Designing a minibinder for a NUDIX domain-containing protein from Rhodospirillales

Target sequence: MDTVRNFPITGILKPADATAVIIWTPDGRYLMQVRDDIPGIFYPGHYGLFGGAREDGETFEECAIREVREELDLDIRGHLRPFTSCMLGFEPFGYGRVERVFFDCCLPEDALTGLVLTEGQRYELIDGETLLSMKRVTPYDAFALWQHINVRNSPAR

Starting binder sequence: MSEDEFENELAELTELQDILFNEVLKNAPKIKGNPEIFKKVIKKLKKIVKSYKSDNPIIEKLLKFLLKVSISMLRFFKEQ

Computed backbone of the complex, before any changes:
């Protein structure tokens, strides 16, 4: 659990350069992490992407591979594609500017069968159209996800 | 719209996301208990999005989502 000094909610978010991975199936479903719905964590009960903070000496791609392996016991090496990024200025909170880098990773459903979950994590496969209507998607992941759903639903993309 | 034009618009939306999210973060420490700041930031987010125009319906749909996400993020900080 990351700690964020002076952040308005309990300080559980630590701003850092990070990755997020849009894991999806060819039939248009998305593997979403479901955050615990408890007070004091960042965006409780929301759906988000798997990923995490980049460690010293890692590329963003190496970070994505490591985090997904740690979170899901899933090897995504060779399946990652760069997708988008955003820059977040946490100077008003006493931190710096950080980058969140998004990859996508298209896998067949049977590759997702039997995933090993870390303690406290839960996941759901959710079709893209349902995700577009959902209210409880973390905003820092939501726009990248919505870009992917709307662009990847087009043929030949 | 050409594929190059579409990709350019997507890149512009990425820049717009940064502008909107950072407008939210800039005001986040001051938003709780300050309904005038909340109202002012909402107006600013809407104005920023309104200034971007596109004939592409996918881009227009993404602009609407981007505004919704930015407002949702602001509301989260208001409710802290």
């Amino acid at each position: 659990m990351d700690t964020v000094r002076n952040f308005p909610i309990t300080g559980i978010l630590k701003p850092a350069d990070a990755t997020a991975v849009i894991i999806w199936t060819p039939d248009g479903r998305y593997l979403m992490q479901v955050r615990d719905d408890i007070p004091g964590i960042f965006y409780p009960g929301h759906y988000g992407l798997f990923g995490g903070a980049r460690e010293d000496g890692e590329t963003f791609e190496e970070c994505a591979i490591r985090e997904v392996r740690e979170e899901l016991d899933l090897d995504i090496r060779g399946h990652l594609r760069p997708f988008t990024s955003c820059m977040l200025g946490f100077e008003p909170f006493g931190y710096g500017r950080v980058e969140r880098v998004f990859f996508d990773c298209c896998l067949p459903e049977d590759a997702l069968t039997g995933l090993v979950l870390t303690e406290g994590q839960r996941y759901e496969l959710i079709d893209g159209e349902t995700l577009l209507s959902m209210k409880r998607v973390t905003p820092y992941d939501a726009f990248a996800l919505w870009q992917h759903i709307n662009v990847r639903n087009s043929p030949a993309r | 719209m050409s594929e190059d034009e579409f990709e350019n618009e997507l890149a512009e939306l990425t820049e717009l996301q940064d502008i909107l999210f950072n407008e939210v973060l800039k005001n986040a420490p001051k938003i709780k208990g300050n309904p005038e700041i909340f109202k002012k930031v909402i107006k600013k987010l809407k104005k920023i999005v309104k200034s971007y125009k596109s004939d592409n319906p996918i881009i227009e749909k993404l602009l609407k989502f981007l505004l919704k996400v930015s407002i949702s993020m602001l509301r989260f900080f208001k409710e802290q």

The structures and effects described here are all model predictions, and none has been tested by experiment.

The first variant carries Pro29→Phe. Compared with the incumbent, meaning the best design so far, it is predicted to reduce affinity sharply. Pro29 lies in the binder loop after helix 1 and rests against target Pro92 and Phe93. With phenylalanine there, the model cannot place the binder with confidence, so there are no new contacts to interpret. Proline is compact and restricts the backbone, and either property may matter here.

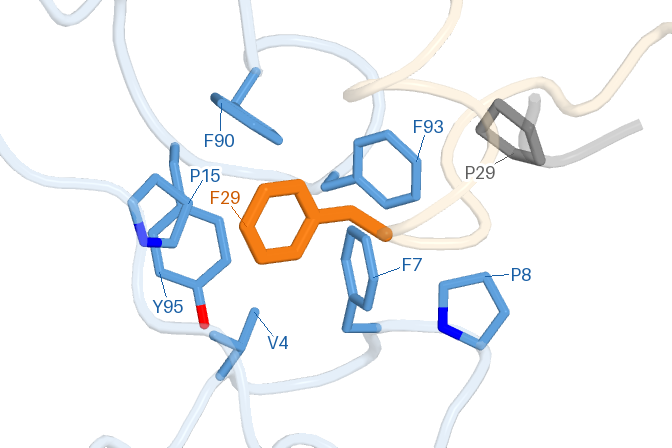
Pro29→Phe, laid onto the earlier design's pose near target Phe90, Phe93 and Tyr95, with the old side chain gray, the new one orange and target residues blue. Each close-up shows one of several predicted models, with close polar atoms joined by dashes; the text follows the consensus of the predictions, so the two can differ.

For Leu62→Phe together with Phe76→Ile, both in helix 3, the model expects binding to fall steeply. Leu62 contacts target Phe143, Gln147 and Asn150, whereas phenylalanine keeps Phe143 and turns to Trp146. Ile76 retains target Tyr43 but exchanges Phe42 for His46, and neighboring binder Phe77 loses target Phe93. Both mutations preserve hydrophobic character, so shape is a likely problem, although we cannot tell which is responsible.

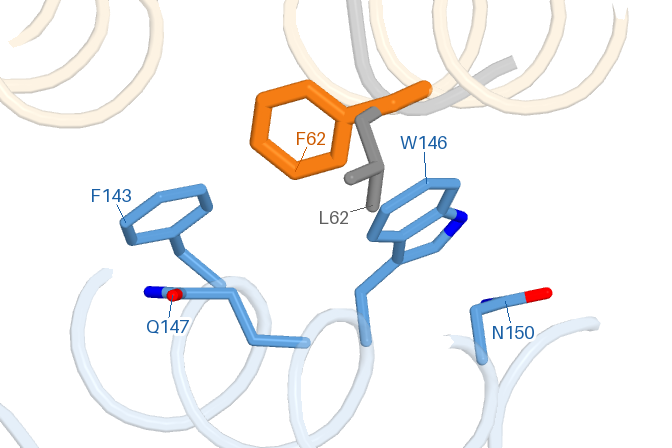
Leu62→Phe beside target Phe143, Trp146, Gln147 and Asn150.

Per the model, binding after Thr14→Asn and Phe65→Gly moves upward. In helix 1, Asn14 keeps threonine's hydrogen bond to target Thr84 and adds one to Gln147, as suits an amide that can both donate and accept. In helix 3, Gly65 gives up nearly all of phenylalanine's packing against target Trp146. The gain could come from the added hydrogen bond or from relieved crowding. Both mutations enter the incumbent.

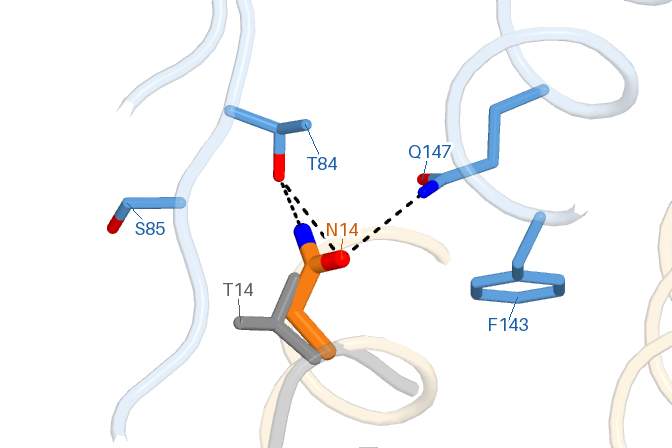
Thr14→Asn with target Thr84, Ser85, Phe143 and Gln147.

The Glu3→Met, Lys61→Thr variant looks like a step backward in predicted binding. Glu3, near the start of helix 1, has no stable partner, and methionine only grazes target Ser154, Pro155 and Ala156. In helix 3, Lys61 lightly touches target Leu132 and Asn150, which the shorter threonine does not reach. Lysine's reach may be useful, and threonine is also less favorable in a helix, but the two mutations cannot be separated.

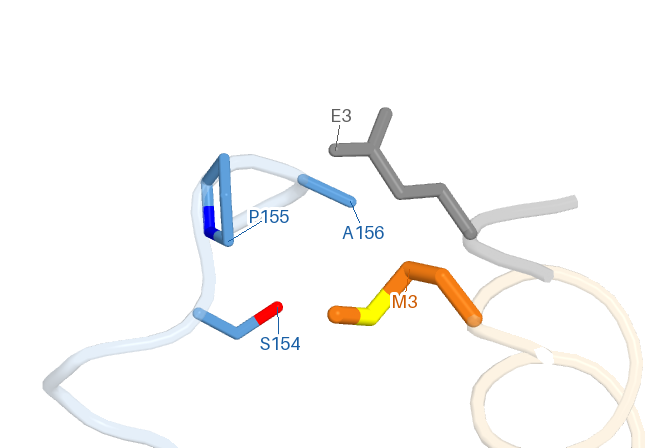
Glu3→Met near target Ser154, Pro155 and Ala156.

Glu7→Gln, compared with the incumbent, is predicted to preserve affinity. Neither side chain makes a lasting target contact from this position in helix 1, which probably explains why removing the charge matters so little. The incumbent keeps Glu7.

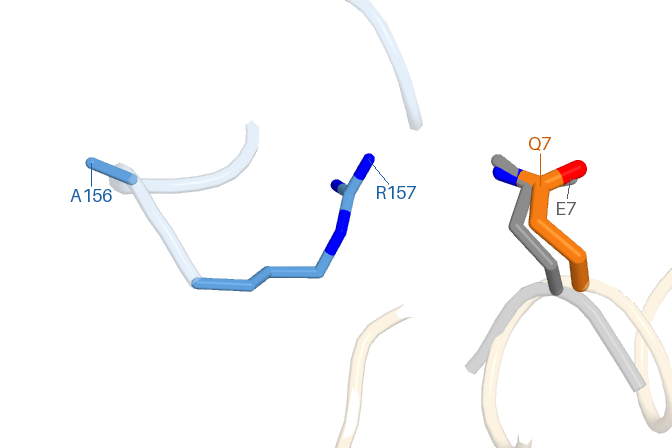
Glu7→Gln with target Ala156 and Arg157.

For Phe6→Tyr with Lys61→Asn, the model expects binding to fall. Tyr6 in helix 1 packs against target Val151 just as phenylalanine does, while Asn61 loses lysine's light contacts with target Leu132 and Asn150. Both variants that shorten binder Lys61 fare worse, which suggests that its length matters, though each has another mutation alongside. Neither change is kept.

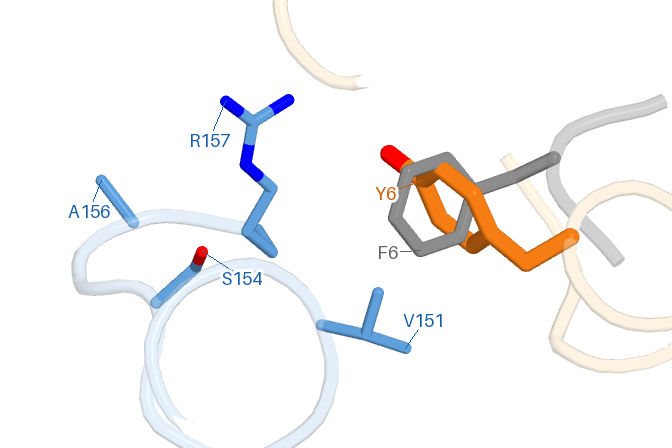
Phe6→Tyr near target Val151, Ser154, Ala156 and Arg157.

Per the model, binding after Val69→Tyr moves neither up nor down. In helix 3, Val69 packs against target Pro139 and Trp146. Tyrosine keeps both and adds Ala142, and binder Lys61 gains a backbone hydrogen bond with target Trp146. The site apparently accommodates a ring, but the extra contact brings no clear benefit, and valine stays.

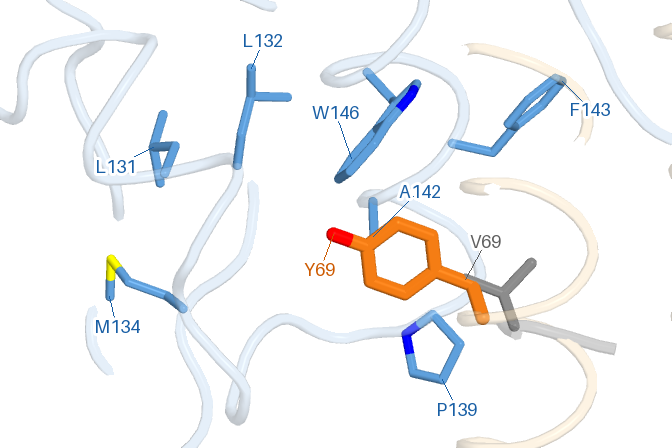
Val69→Tyr among target Pro139, Ala142, Phe143 and Trp146.

The Ser2→Thr, Met73→Glu variant looks like an improvement in predicted affinity. Binder position 2, in the opening loop, has no steady partner either way. Met73 in helix 3 touches target Pro139 in the starting design but has no lasting contact in the incumbent. Glutamate packs against target Pro139 and Tyr140 and hydrogen bonds to Tyr140, a natural pairing for a carboxylate and a tyrosine. Binder Lys61 also gains a hydrogen bond to target Asn150. Glu73 is the more plausible contributor, though it is not tested alone, and both mutations are carried forward.

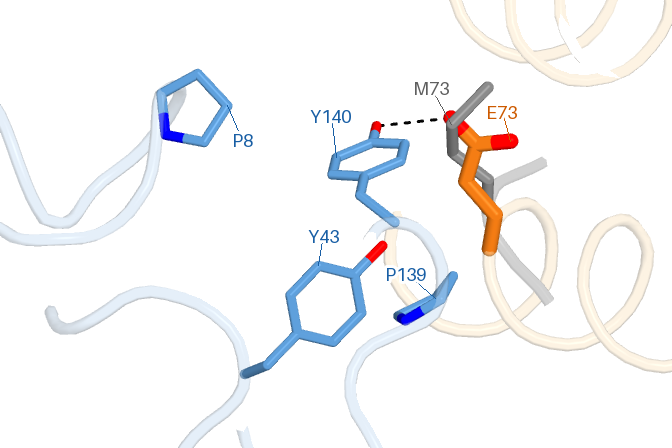
Met73→Glu with target Tyr43, Pro139 and Tyr140.

Gln17→Asn with Phe21→Leu, compared with this new incumbent, is predicted to leave affinity about the same. Both shrink side chains in helix 1. Asn17 still lies against target Phe143, and Leu21 keeps phenylalanine's contacts with target Leu88 and Tyr140 while adding Pro139. A smaller hydrophobic side chain seems able to cover this patch, at least in this combination. The incumbent is unchanged.

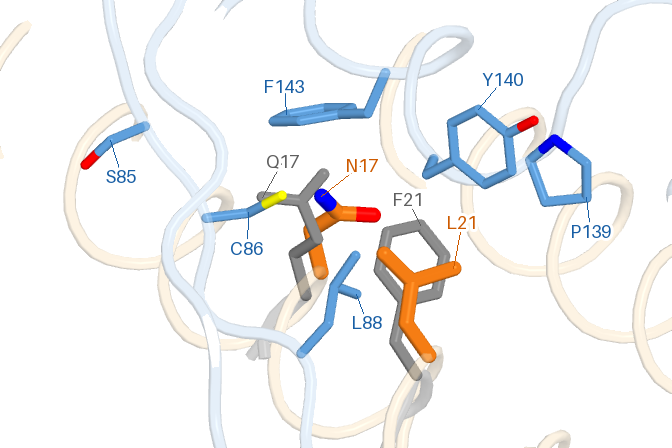
Phe21→Leu and Gln17→Asn near target Leu88, Pro139, Tyr140 and Phe143.

For Leu25→Arg with Phe76→Leu, the model expects a large fall in binding. Leu25 in helix 1 packs against target Leu88 and Phe90, whereas arginine leaves Leu88 and lies against Phe90 and Phe93. Binder Asn22 also loses its hydrogen bonds to the backbone of target Met87 and Gly89. Leu76 keeps target Tyr43 but loses Phe42. A charge on a hydrophobic patch and the loss of an aromatic ring are both plausible causes.

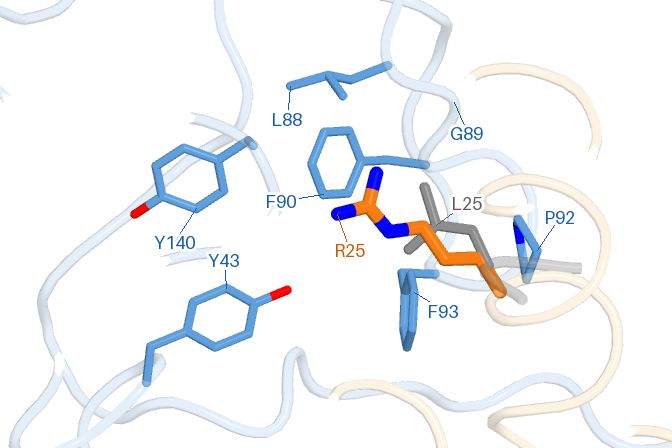
Leu25→Arg among target Leu88, Phe90 and Phe93.

Per the model, binding after Val69→Lys moves downward. Lysine retains valine's current partners, target Pro139 and Ala142, adds Trp146, and hydrogen bonds to the backbone of Lys135 and Val137. However, binder Lys61 loses target Asn150, and binder Leu62 loses target Gln147. Since tyrosine was tolerated earlier, size alone is an unlikely explanation. The new bonds may not repay the cost of partly burying a charge and disturbing helix 3.

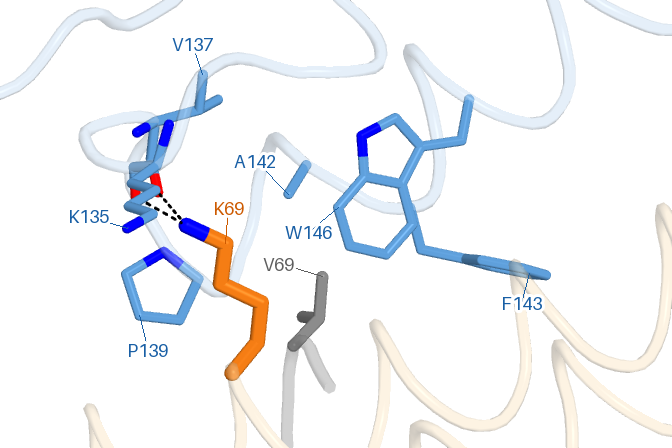
Val69→Lys with target Lys135, Val137, Pro139, Ala142 and Trp146.

The Asp18→Ser, Lys68→His variant looks like a large step backward in the prediction. Asp18 in helix 1 packs against target Cys86 and Met87 and hydrogen bonds to the Met87 backbone, while serine only brushes these residues. His68 in helix 3 loses lysine's faint contact with target Leu132, and binder Glu73 lets go of target Tyr140. Position 18 is the stronger suspect because it surrenders more, but the pair does not prove it.

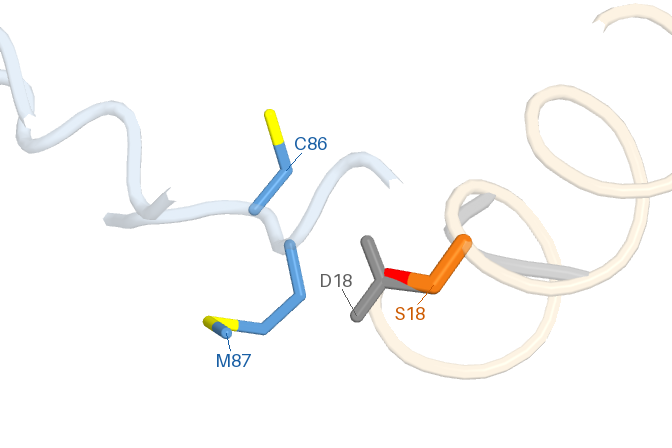
Asp18→Ser beside target Cys86 and Met87.

Asp18→Thr on its own, compared with the incumbent, is predicted to reduce affinity. Threonine still packs against target Met87 but loses Cys86 and the backbone hydrogen bond. This variant isolates the position, and suggests that aspartate's carboxylate meets the target strand in a way that a short hydroxyl side chain cannot. Asp18 remains.

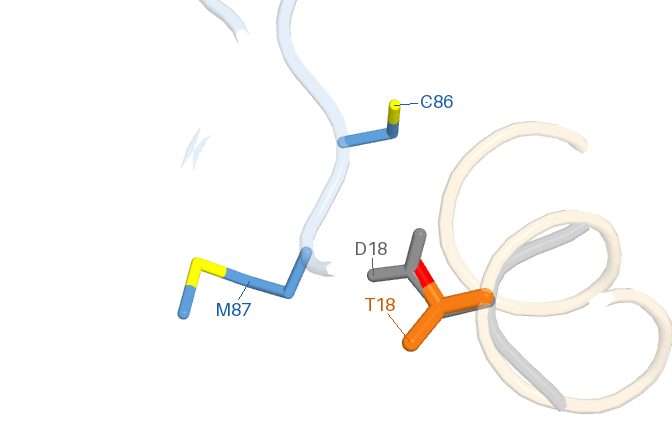
Asp18→Thr beside target Cys86 and Met87.

For Asn14→Tyr with Leu25→Met, the model expects binding to drop sharply. Tyr14 keeps the hydrogen bonds to target Thr84 and Gln147 and adds packing against them, Cys86 and Phe143. Met25, like arginine earlier, trades target Leu88 for Phe93. Between the two sites, binder Asp18 abandons target Cys86 and Met87 for a salt bridge with Arg97. We may infer that helix 1 sits less well along the target strand, with either mutation a possible cause.

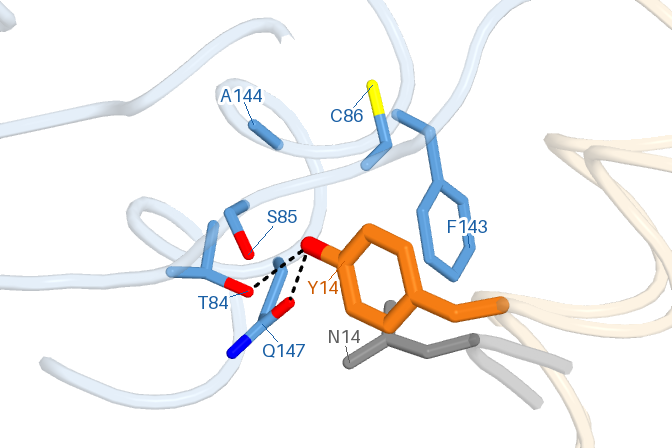
Asn14→Tyr among target Thr84, Cys86, Phe143 and Gln147.

Per the model, binding after Phe77→Tyr moves downward. Near the end of helix 3, tyrosine keeps phenylalanine's contact with target Phe93, adds Ile9 and hydrogen bonds to Tyr140. These contacts do not explain the decline. One possibility is that removing water from the hydroxyl costs more than its new bond returns. Phe77 stays.

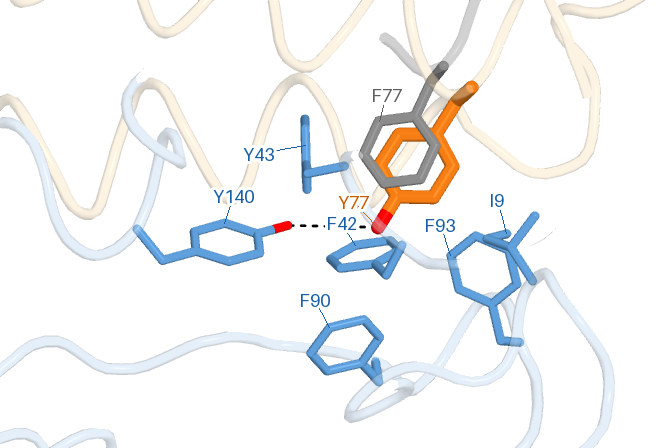
Phe77→Tyr with target Ile9, Phe93 and Tyr140.

The Phe76→Trp variant looks like an improvement in modelled binding. Phenylalanine packs against target Phe42 and Tyr43, and the larger indole ring extends that contact to Ile9 and Pro44. Farther away, binder Asn14 and Gln17 gain hydrogen bonds to the backbone of target Ser85, while Asn14 loses its bond to Gln147. As the only mutation, Trp76 earns the credit, probably by covering more of these hydrophobic loops. It joins the incumbent.

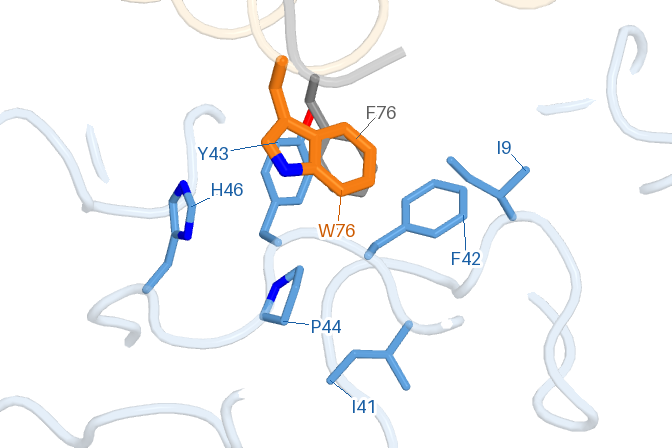
Phe76→Trp against target Ile9, Phe42, Tyr43 and Pro44.

Phe6→Val with Trp76→Glu, compared with that incumbent, is predicted to reduce affinity greatly. Val6 loses phenylalanine's packing against target Val151 and Ala156. Glu76 still touches target Phe42 and Tyr43 and hydrogen bonds to the Tyr43 backbone, but gives up Ile9 and Pro44. The binder's bonds to target Ser85 disappear too. Losing aromatic surface at either end of the interface could account for the result.

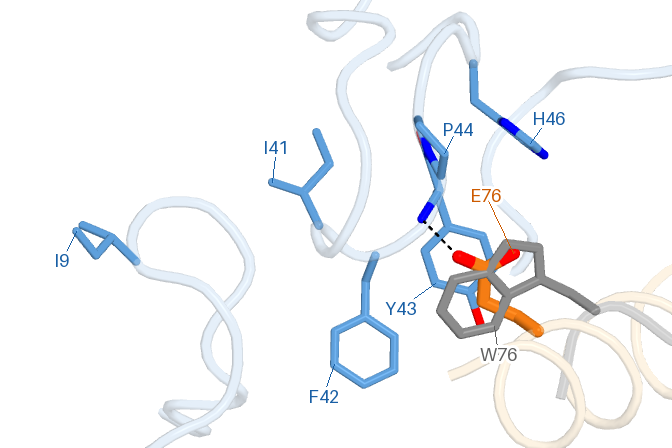
Trp76→Glu near target Ile9, Phe42, Tyr43 and Pro44.

The best design overall is therefore the Phe76→Trp variant, which also carries Ser2→Thr, Thr14→Asn, Phe65→Gly and Met73→Glu. Its interface is modelled with confidence, and it is predicted to bind far better than the starting design.

Final binder sequence: MTEDEFENELAELNELQDILFNEVLKNAPKIKGNPEIFKKVIKKLKKIVKSYKSDNPIIEKLLKGLLKVSISELRWFKEQ

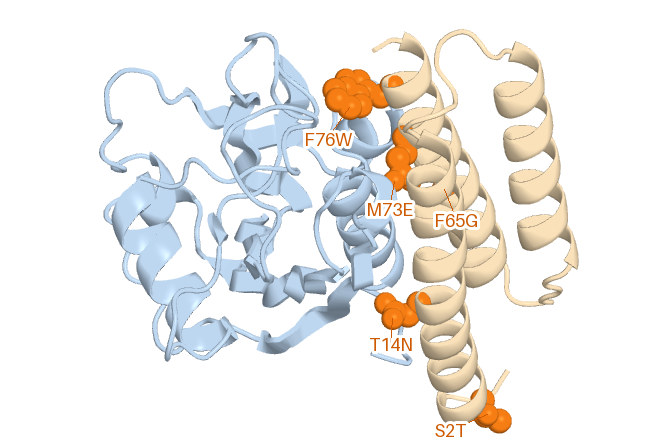
The final complex, with the target pale blue, the binder pale orange and side chains that differ from the start shown as orange spheres.

For this target, the predictions favor a binder whose helix 1 follows the strand around target Thr84 to Leu88 with well-placed polar groups: Asn14, Gln17, Asn22 and, with the most direct support, Asp18. Beside these, they favor hydrophobic residues at binder positions 21 and 25 against target Leu88, and Pro29 against target Pro92 and Phe93. Binder Phe6 covers target Val151, while binder Leu13, Leu62 and Leu66 lie along the target helix bearing Phe143 and Trp146.

In helix 3, the predictions favor a long Lys61 reaching target Asn150, an uncharged residue at 69 over target Pro139, and Glu73 bonding to target Tyr140, though the evidence for 61 and 73 comes from paired mutations. The clearest gain is tryptophan at binder position 76, spread across target Ile9, Phe42, Tyr43 and Pro44, with phenylalanine beside it at 77.

In the binder, the predictions argue against phenylalanine at 29, threonine at 18, lysine at 69 and tyrosine at 77. Less directly, they discourage replacing Leu25 or putting a nonaromatic residue at 76. Above all, they favor new contacts that leave the polar pairing along the target strand intact.